Design review of a minibinder against a bacterial PIN domain protein

The starting design was a 77-residue minibinder that lay against its target, a putative nucleic-acid-binding PIN domain protein from bacteria, through two helices and the loops on either side of them. All structures and binding outcomes here came from computation, and none was measured.

Target sequence: MKVALDTNILAYAEGVNGGARQATTNTWLEAAPIGDVVIPAQALGELFNLLVRKAGRSPADAQEAVLAWRNAYPVVDTSAEIVVQAARLVAHHGLSTWDAVILAAAGAAGCRLLLSEDLQDGFNWGGLTVVNPYTASDRSTDRSTSAKASVDRPASDPYPPLGWLR

Starting binder: PPEFSREEIAEVAERVERFLANEDNYEELAMEGHPLYVVARQAAGRPPVPASSFDPLDPESIDKLRGLLAYLKAELQ

Here is the predicted structure of the unmutated complex.
């Protein structure tokens, strides 16, 4: 089964927003996440823009990061049909254009989940469900339960969802 | 929701079983538990819910996930 990643998952893995969720996100990705991970091409383009314009990376470093993601996971290209479905999503559900492209690409790839903090958690469209995986991370500050939990835990998230990425 | 294939149901059941086998580490697996609960419900033909409806530290949430596992295993028979 397939799982799509939105731009904000990639951004957290890259340490954006002070690195608060970087360790958690990368640990999950390395531990064989639920299903086969795919990345909408639109999310890579948004990641590049975010790394350069908001995270202060050089274009060369941002390009290297985007290439690493493309080489690590299958990428879903943005076809004309995906754009048409995205327009329908905007008209019927009030999504922003680029959020709708990401969701439509995930749908076209046959994904069961789209992991995103910014889209509405639990939004369902054609058997694809948006999931915010970070809700439990806010409670990870209850760290009394494991003597072996020496993992680098992110600080409490002091910021709102990643709306500033768009 | 579109029907899950038998291969998808089997994959979801296997991942739920693996998650439940690590009861002492639920906090470390919390990021997996939320998406897993949502997809297990979908595979069982249940209405969609927000991931925030699942609490891996709540025994009642874990019991719901065990119930979903039993249902999915029965569907594979």
């Amino acid at each position: 089964m397939k799982v799509a990643l939105d731009t904000n998952i990639l951004a957290y893995a890259e340490g954006v927003n002070g690195g608060a969720r970087q360790a958690t996100t990368n640990t999950w990705l390395e531990a064989a996440p639920i299903g086969d991970v795919v990345i909408p091409a639109q999310a890579l383009g948004e990641l590049f823009n975010l790394l350069v314009r908001k995270a202060g990376r050089s274009p060369a470093d941002a390009q290297e990061a985007v290439l690493a993601w493309r080489n690590a996971y299958p990428v879903v290209d943005t076809s004309a049909e995906i754009v048409v479905q995205a327009a329908r999503l905007v008209a019927h559900h009030g999504l922003s254009t680029w959020d709708a492209v990401i969701l439509a690409a995930a749908g076209a790839a046959g994904c069961r989940l789209l992991l995103s903090e910014d889209l509405q958690d639990g939004f369902n469209w054609g058997g694809l469900t948006v999931v915010n995986p970070y809700t439990a991370s806010d409670r990870s500050t209850d760290r009394s339960t494991s003597a072996k939990a020496s993992v680098d835990r992110p600080a409490s998230d002091p910021y709102p969802p990643l709306g500033w990425l768009r | 929701p579109p029907e899950f294939s038998r291969e998808e149901i089997a994959e979801v059941a296997e991942r739920v079983e693996r998650f439940l086998a690590n009861e002492d580490n639920y906090e470390e697996l919390a990021m997996e538990g939320h998406p897993l609960y949502v997809v297990a419900r979908q595979a069982a033909g249940r209405p969609p819910v927000p991931a925030s409806s699942f609490d891996p530290l709540d025994p009642e949430s874990i019991d719901k996930l065990r119930g979903l596992l039993a249902y999915l295993k029965a569907e594979l028979q």

The binder's second helix covered a largely hydrophobic surface. Its M31 sat among target T24, T25, W28, P133 and Y134, while its P35, L36, V38 and V39 lay across target M1, I34, L113, L115, T129 and V131. The opening loop and first helix met target M1, R112 and the loop from A32 to I34. Beyond the second helix, a binder loop reached target D121, N124, T135 and R139. Each trial was made from the current lead, the best design up to that point, and compared with it.

Trial 1 made A30→F in the second helix. For this variant, predicted binding deteriorated sharply. The alanine had no consistent contact with the target, and the phenylalanine variant could not be placed with confidence. A large, rigid ring may have been hard to fit beside the target stretch from Y134 to R139, though there was no reliable structure to confirm it. The starting design remained the current lead.

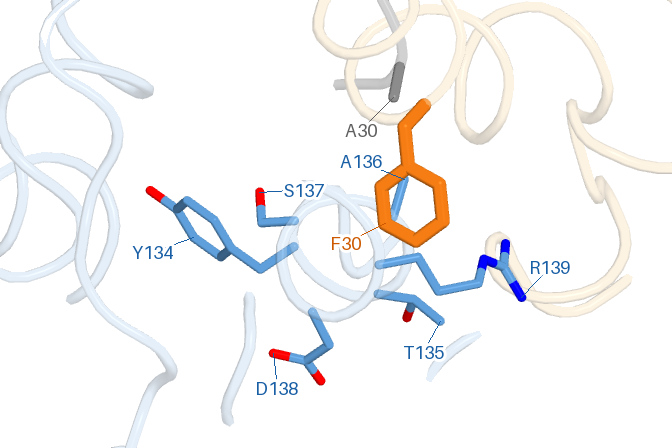
A30→F laid onto the earlier pose, with the old side chain in gray, the new one in orange and target Y134 through R139 in blue. Throughout, dashed lines are the polar contacts of just the one model drawn; the text counts only contacts that most of the models share.

Trial 2 combined H34→Q and P35→E in the second helix. Binding after these mutations was predicted to be reduced, and neither was kept. Binder H34 had rested on target T135 and A136, whereas glutamine touched P133 and A136 and hydrogen-bonded to T135. Binder P35 had lain against target L115 and V131, whereas glutamate met L113 and W28, hydrogen-bonding to the latter, and the binder moved on the target. Burying a carboxylate among hydrophobic residues may have cost more than the new bonds returned, but the trial did not separate the two mutations.

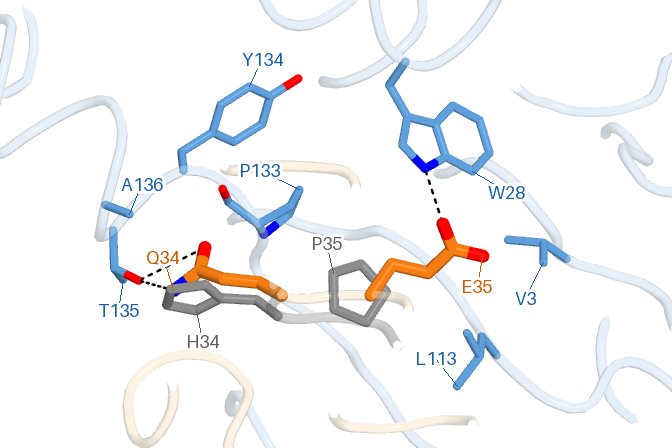
H34→Q and P35→E with target W28, L113 and P133 through A136.

Trial 3 made F4→Q in the opening loop, which gave a large loss in predicted affinity. The phenylalanine had lain against target R112, and with glutamine no dependable binding arrangement emerged. An aromatic ring offers an arginine a broad, flat surface, which a flexible amide probably could not replace. F4 stayed.

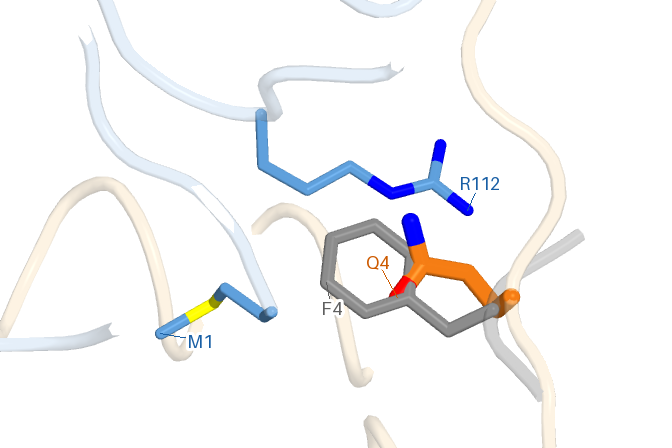
F4→Q laid onto the earlier pose, beside target M1 and R112.

Trial 4 made R15→Y in the first helix. Modelled against the target, the variant showed a gain in affinity. Arginine had hydrogen-bonded to the backbone of target A32 and P33 and leaned on I34. Tyrosine spread over target M1, I34 and G35 and bonded to the G35 backbone, while binder P35 also picked up a contact with target I34. The ring seemed to suit this loop because it could cover nonpolar surface and still offer a hydrogen bond. This variant became the current lead.

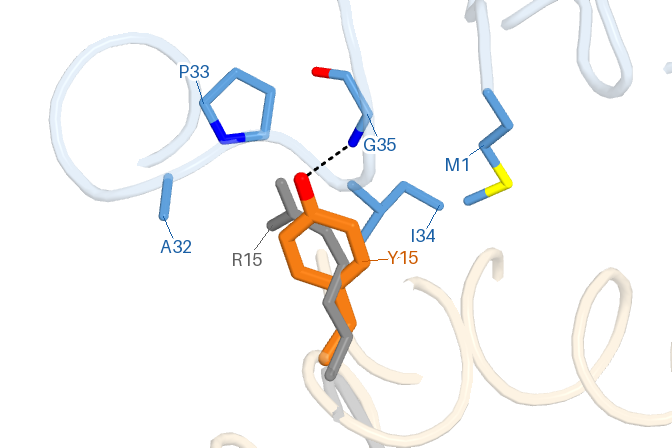
R15→Y with target M1 and the loop from A32 to G35.

Trial 5 paired V12→A in the first helix with V39→R in the second. The takeaway was that predicted binding deteriorated severely. Both valines had touched target M1, and V39 had also touched L113, but the variant yielded no trustworthy complex. Alanine removed nonpolar bulk and arginine brought a long, charged side chain to a hydrophobic site, so either could have been responsible. Both were dropped.

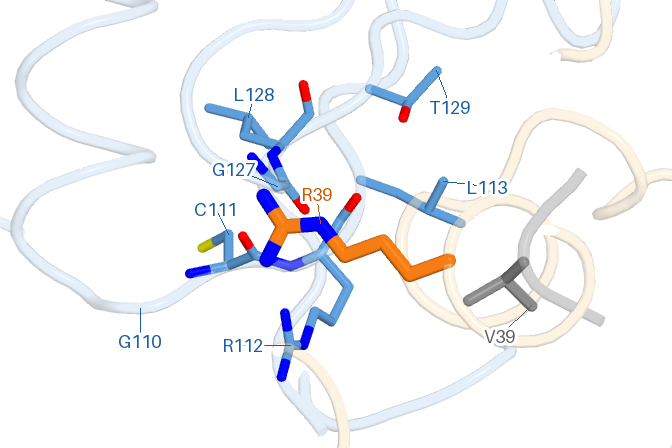
V39→R laid onto the earlier pose, near target R112, L113 and G127 through T129.

Trial 6 made M31→I and P35→I in the second helix. For this variant, binding was predicted to improve. At position 31, isoleucine kept methionine's contacts with target T24, W28 and P133 but gave up T25 and Y134. At position 35, proline had touched target I34, L115, V131 and P133, and isoleucine settled on W28 and L115. Elsewhere, binder Q42 gained hydrogen bonds to the backbone of target R112 and G127, binder Y15 lost its hold on target G35, and binder H34 came away from target T135.

Two branched hydrocarbon side chains now met the target's W28 ring, and removing a proline may also have steadied the helix. The gain could not be assigned to either mutation alone, and both were carried into the current lead.

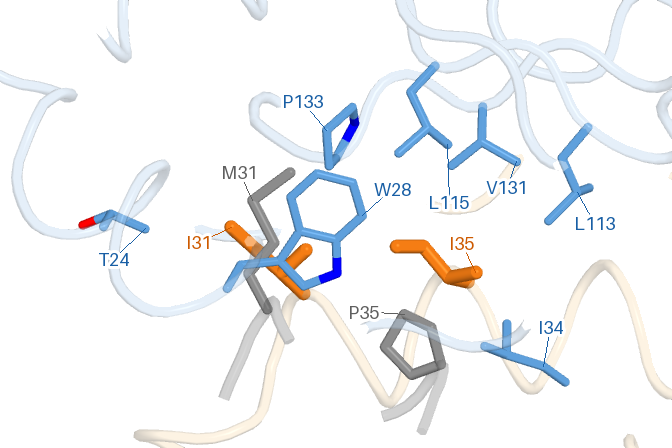
M31→I and P35→I among target T24, W28, L115, V131 and P133.

Trial 7 made E11→L in the first helix. Binding after this mutation was computed to be stronger. Glutamate had hydrogen-bonded to the backbone of target M1 and G35 and touched I34. Leucine gave up those bonds and nestled against M1 and I34. A likely reason for the gain was that leucine covered these nonpolar residues without the cost of stripping water from a charge. L11 joined Y15, I31 and I35 in the current lead.

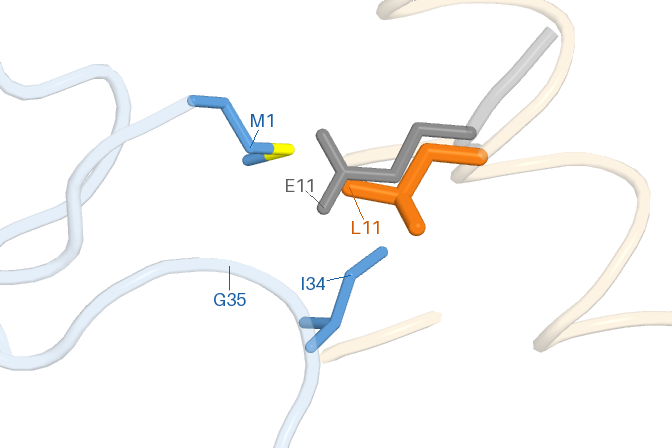
E11→L beside target M1, I34 and G35.

Trial 8 made A30→L in the second helix, which left predicted affinity roughly at parity. Like alanine, leucine formed no lasting contact with the target. The position could evidently hold a larger side chain, but added hydrophobic surface with no partner appeared to earn nothing. The mutation was not adopted.

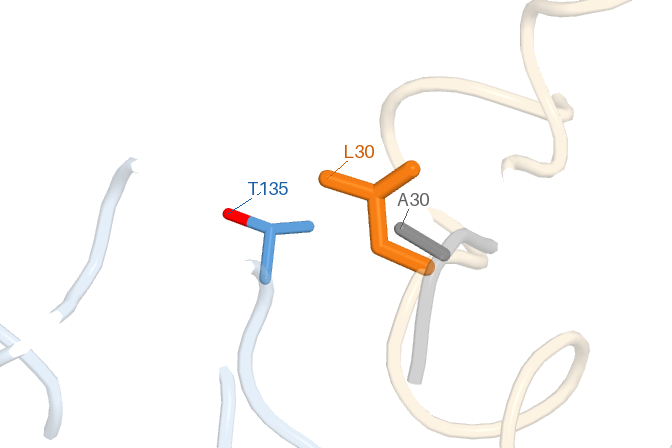
A30→L with target T135.

Trial 9 made V39→K in the second helix. Modelled against the target, the variant showed a large loss in affinity. Valine had sat against target M1 and L113, and the lysine variant found no reliable placement. Those nonpolar side chains presumably offered nothing to compensate a buried charge. The result also suggested that V39→R could have been enough to cause the loss in trial 5, though it did not clear V12→A. V39 was retained.

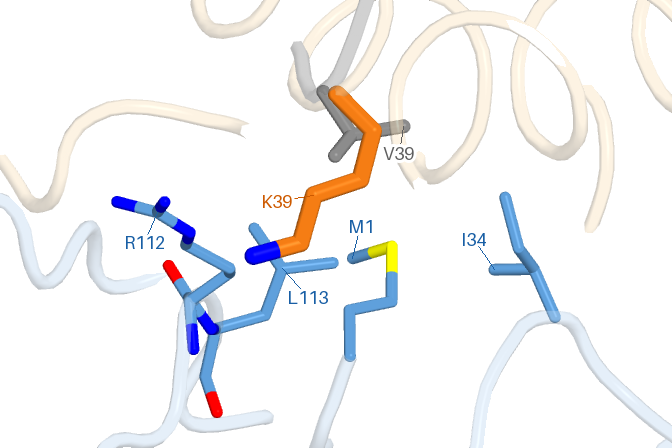
V39→K laid onto the earlier pose, among target M1, I34, R112 and L113.

Trial 10 made S52→K in the loop after the second helix. The upshot was a steep fall in predicted binding. The serine's backbone had hydrogen-bonded to target D121, whereas lysine lacked that bond and rested on target T135. Binder Y15 also lost a hydrogen bond to the backbone of target A32. Because the D121 bond came from the main chain, the longer side chain may have acted by changing how the loop lay. The current lead kept S52.

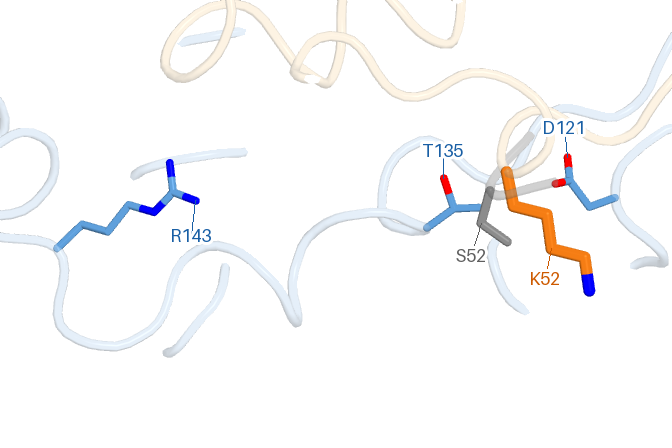
S52→K with target D121, T135 and R143.

Trial 11 made I35→E in the second helix. For this variant, binding was expected to deteriorate greatly. Isoleucine had contacted target W28, L115 and P133, while glutamate lay against W28, I34 and L113. Target M1 gained a contact with binder F4 and lost one with binder L11, and the bond from binder Y15 to target A32 disappeared. As in trial 2, a carboxylate sat in hydrophobic surroundings, and this time no second mutation could share the blame. It was discarded.

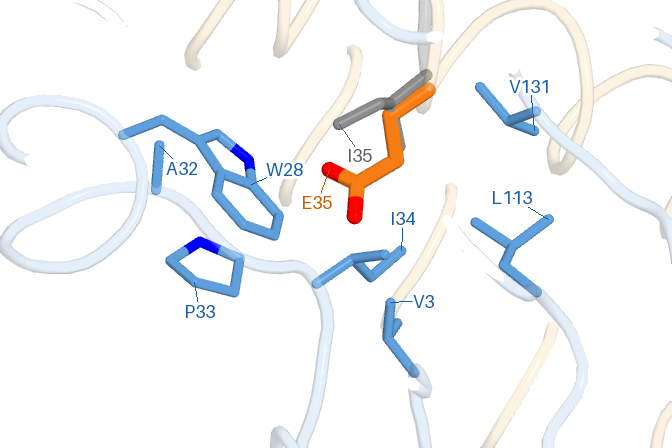
I35→E among target W28, A32, P33, I34, L113 and V131.

Trial 12 combined P2→Y in the opening loop with V39→M in the second helix. Predicted binding afterward was essentially unchanged. Tyrosine preserved proline's backbone hydrogen bond to target R112 and added contacts with G126 and G127. Methionine kept valine's partners, target M1 and L113, and also reached I34 and R112. Binder F4 gained target M1, and binder E32 gained target W28 and P33, but binder Y15 and Q42 lost their bonds to the backbone of target A32 and G127.

These gains and losses may have cancelled. At least in this pairing, position 39 accepted a long uncharged side chain, which pointed to charge more than length as the trouble with lysine. Neither mutation was carried forward.

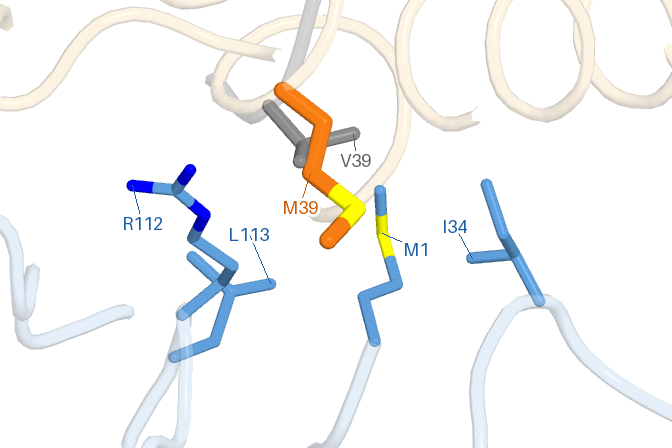
V39→M among target M1, I34, R112 and L113.

Trial 13 made A30→I and L36→F in the second helix, which gave a loss in predicted affinity. Isoleucine reached target S137 where alanine had no regular partner, and phenylalanine lay on target I34 as leucine had. Binder E27 also gained a salt bridge with target R143. These contacts did not explain the loss, nor could it be pinned on one mutation. The current lead stood.

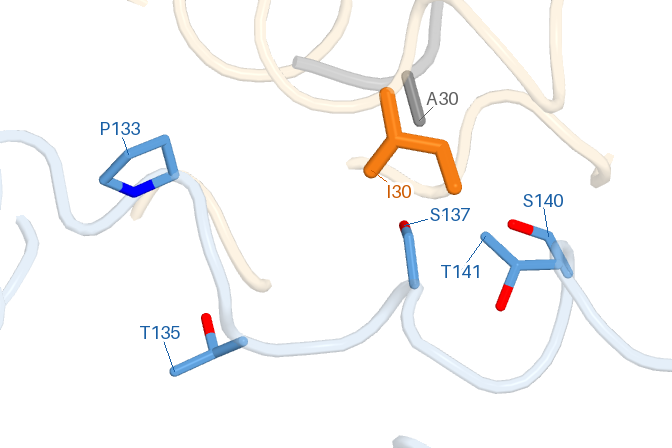
A30→I near target P133, T135, S137, S140 and T141.

Trial 14 paired P2→D in the opening loop with Q42→L in the second helix. Modelled against the target, the variant showed no real change in affinity. Aspartate kept the bond to target R112, as might be expected of one made by the binder's backbone. Glutamine had hydrogen-bonded to target T129 and the G127 backbone, whereas leucine simply leaned on T129, which binder V38 no longer touched. Nonpolar contact may have stood in for the lost bonds, or the two mutations may have offset each other. Neither was kept.

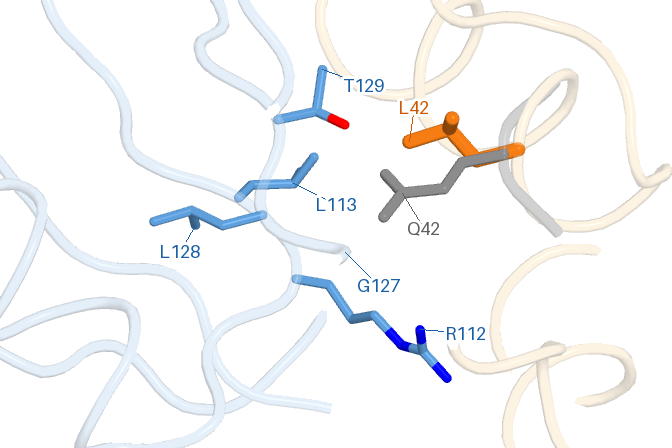
Q42→L with target R112, L113 and G127 through T129.

Trial 15 made I35→P, restoring the starting residue. The takeaway was that predicted binding weakened greatly. Isoleucine's contacts with target W28, L115 and P133 gave way to proline's with L115 and V131. The binder shifted, and its Q42 lost the bond to the backbone of target G127. This isolated one half of trial 6 and showed that the current lead depended on I35, probably for its reach to target W28, its better fit to a helix, or both. It left open whether M31→I had helped. I35 stayed.

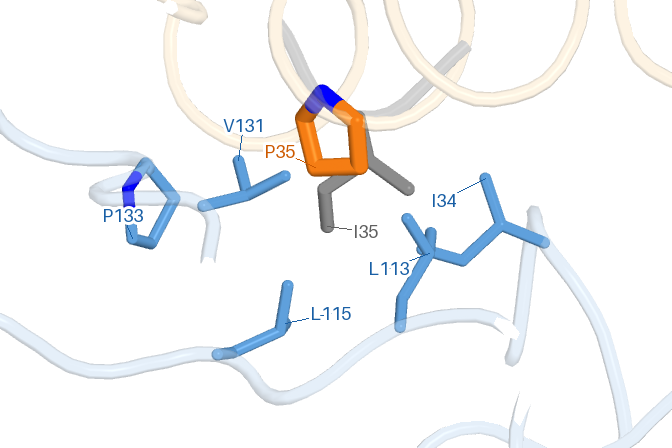
I35→P with the old binder laid onto the new pose, near target I34, L113, L115, V131 and P133.

Trial 16 made F4→W in the opening loop. For this variant, predicted binding deteriorated markedly. Tryptophan kept phenylalanine's contact with target R112 and extended to M1, while binder L11 lost target M1 and binder Y15 lost its bond to target A32. The larger ring may have disturbed the seating of the first helix. Taken with trial 3, this suggested that the site needed a ring of about phenylalanine's size, and F4 was retained.

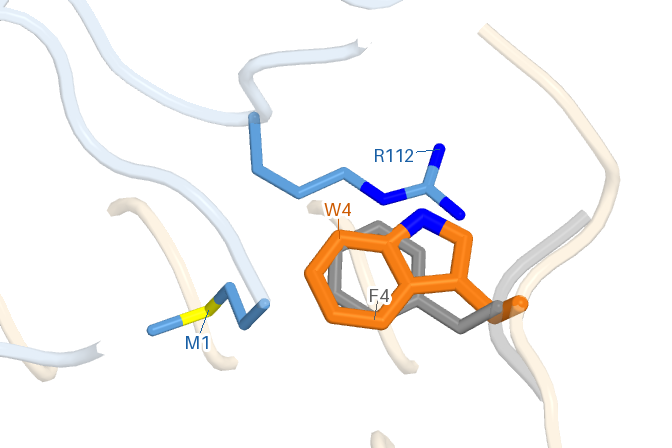
F4→W with the old binder laid onto the new pose, beside target M1 and R112.

Trial 17 made P48→N in the loop after the second helix. Binding after this mutation was computed to be about the same. Proline had rested on target N124, while asparagine only grazed N124 and T129. Binder R18 and E32 gained hydrogen bonds to the target's A32 backbone and W28 respectively, and binder I31 reached target T25. Against that, binder E3 lost its bond to target R112, and binder E8 and L11 lost target M1. The proline's contact seemed dispensable, but the mutation brought no advantage and was set aside.

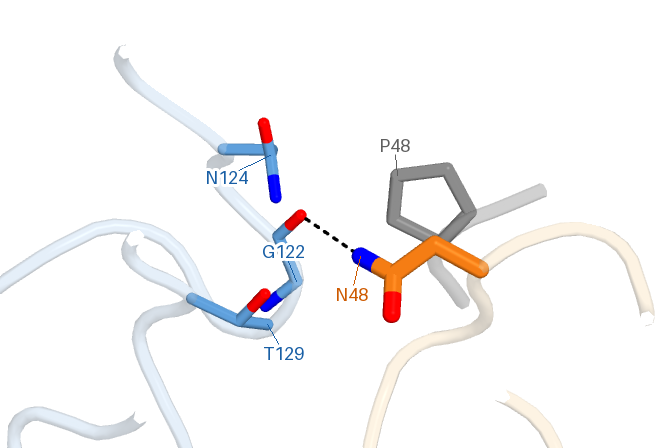
P48→N near target G122, N124 and T129.

Trial 18 made I31→K in the second helix, which gave a large loss in predicted affinity. Isoleucine had fitted among target T24, W28, P133 and Y134. Lysine kept T24 and W28 and hydrogen-bonded to target S137, but left P133 and Y134, and binder I35 lost its contact with target W28. A polar bond at the rim was apparently poor compensation for the nonpolar packing given up. The mutation was rejected.

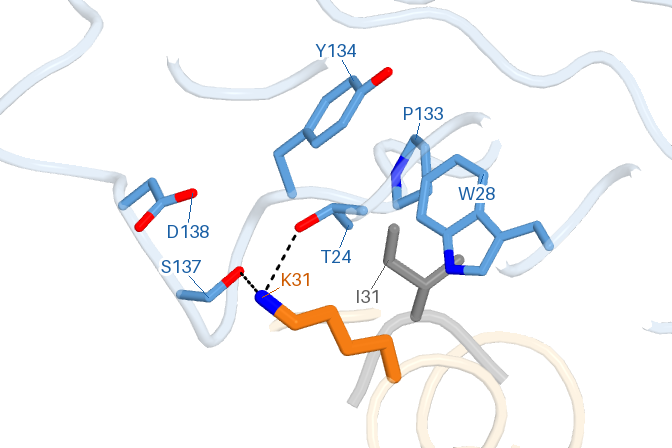
I31→K among target T24, W28, P133, Y134 and S137.

The best design overall was the one from trial 7, carrying E11→L, R15→Y, M31→I and P35→I. It was predicted to bind far better than the starting design, and its interface was modelled with confidence.

Final binder: PPEFSREEIALVAEYVERFLANEDNYEELAIEGHILYVVARQAAGRPPVPASSFDPLDPESIDKLRGLLAYLKAELQ

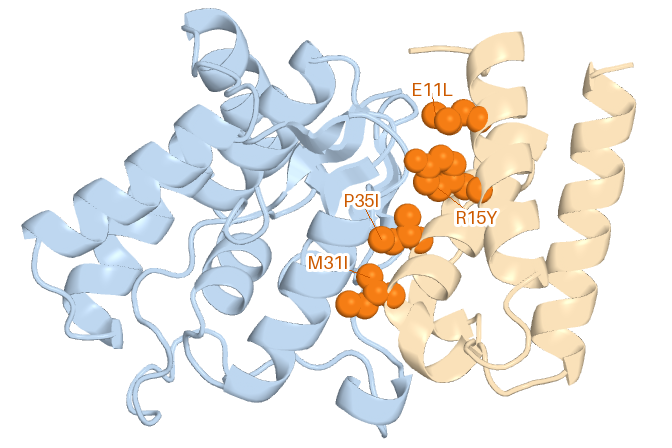
The whole final complex, with the target in pale blue, the binder in pale orange and the side chains that differ from the start as orange spheres.

The predictions favored a binder that covered two neighboring hydrophobic areas of the target with uncharged side chains. Around target W28, L115 and P133, they favored isoleucine at binder positions 31 and 35, with the clearest evidence at 35. Around target M1, I34 and L113, they favored leucine at 11, tyrosine at 15 and a nonpolar residue at 39, where valine served and methionine appeared tolerable. At the edges, they favored phenylalanine at 4 against target R112, and serine at 52 with its backbone bonded to target D121. Binder positions 2, 42 and 48 accepted the mutations tried without benefit, and nothing tried at 30 bettered alanine. The changes to avoid, as modelled, were lysine at 31, 39 or 52, glutamate or proline at 35, glutamine or tryptophan at 4, and phenylalanine at 30. Extra contacts alone were a poor guide, and the predicted gains came where side chains of suitable size covered the target's nonpolar surface.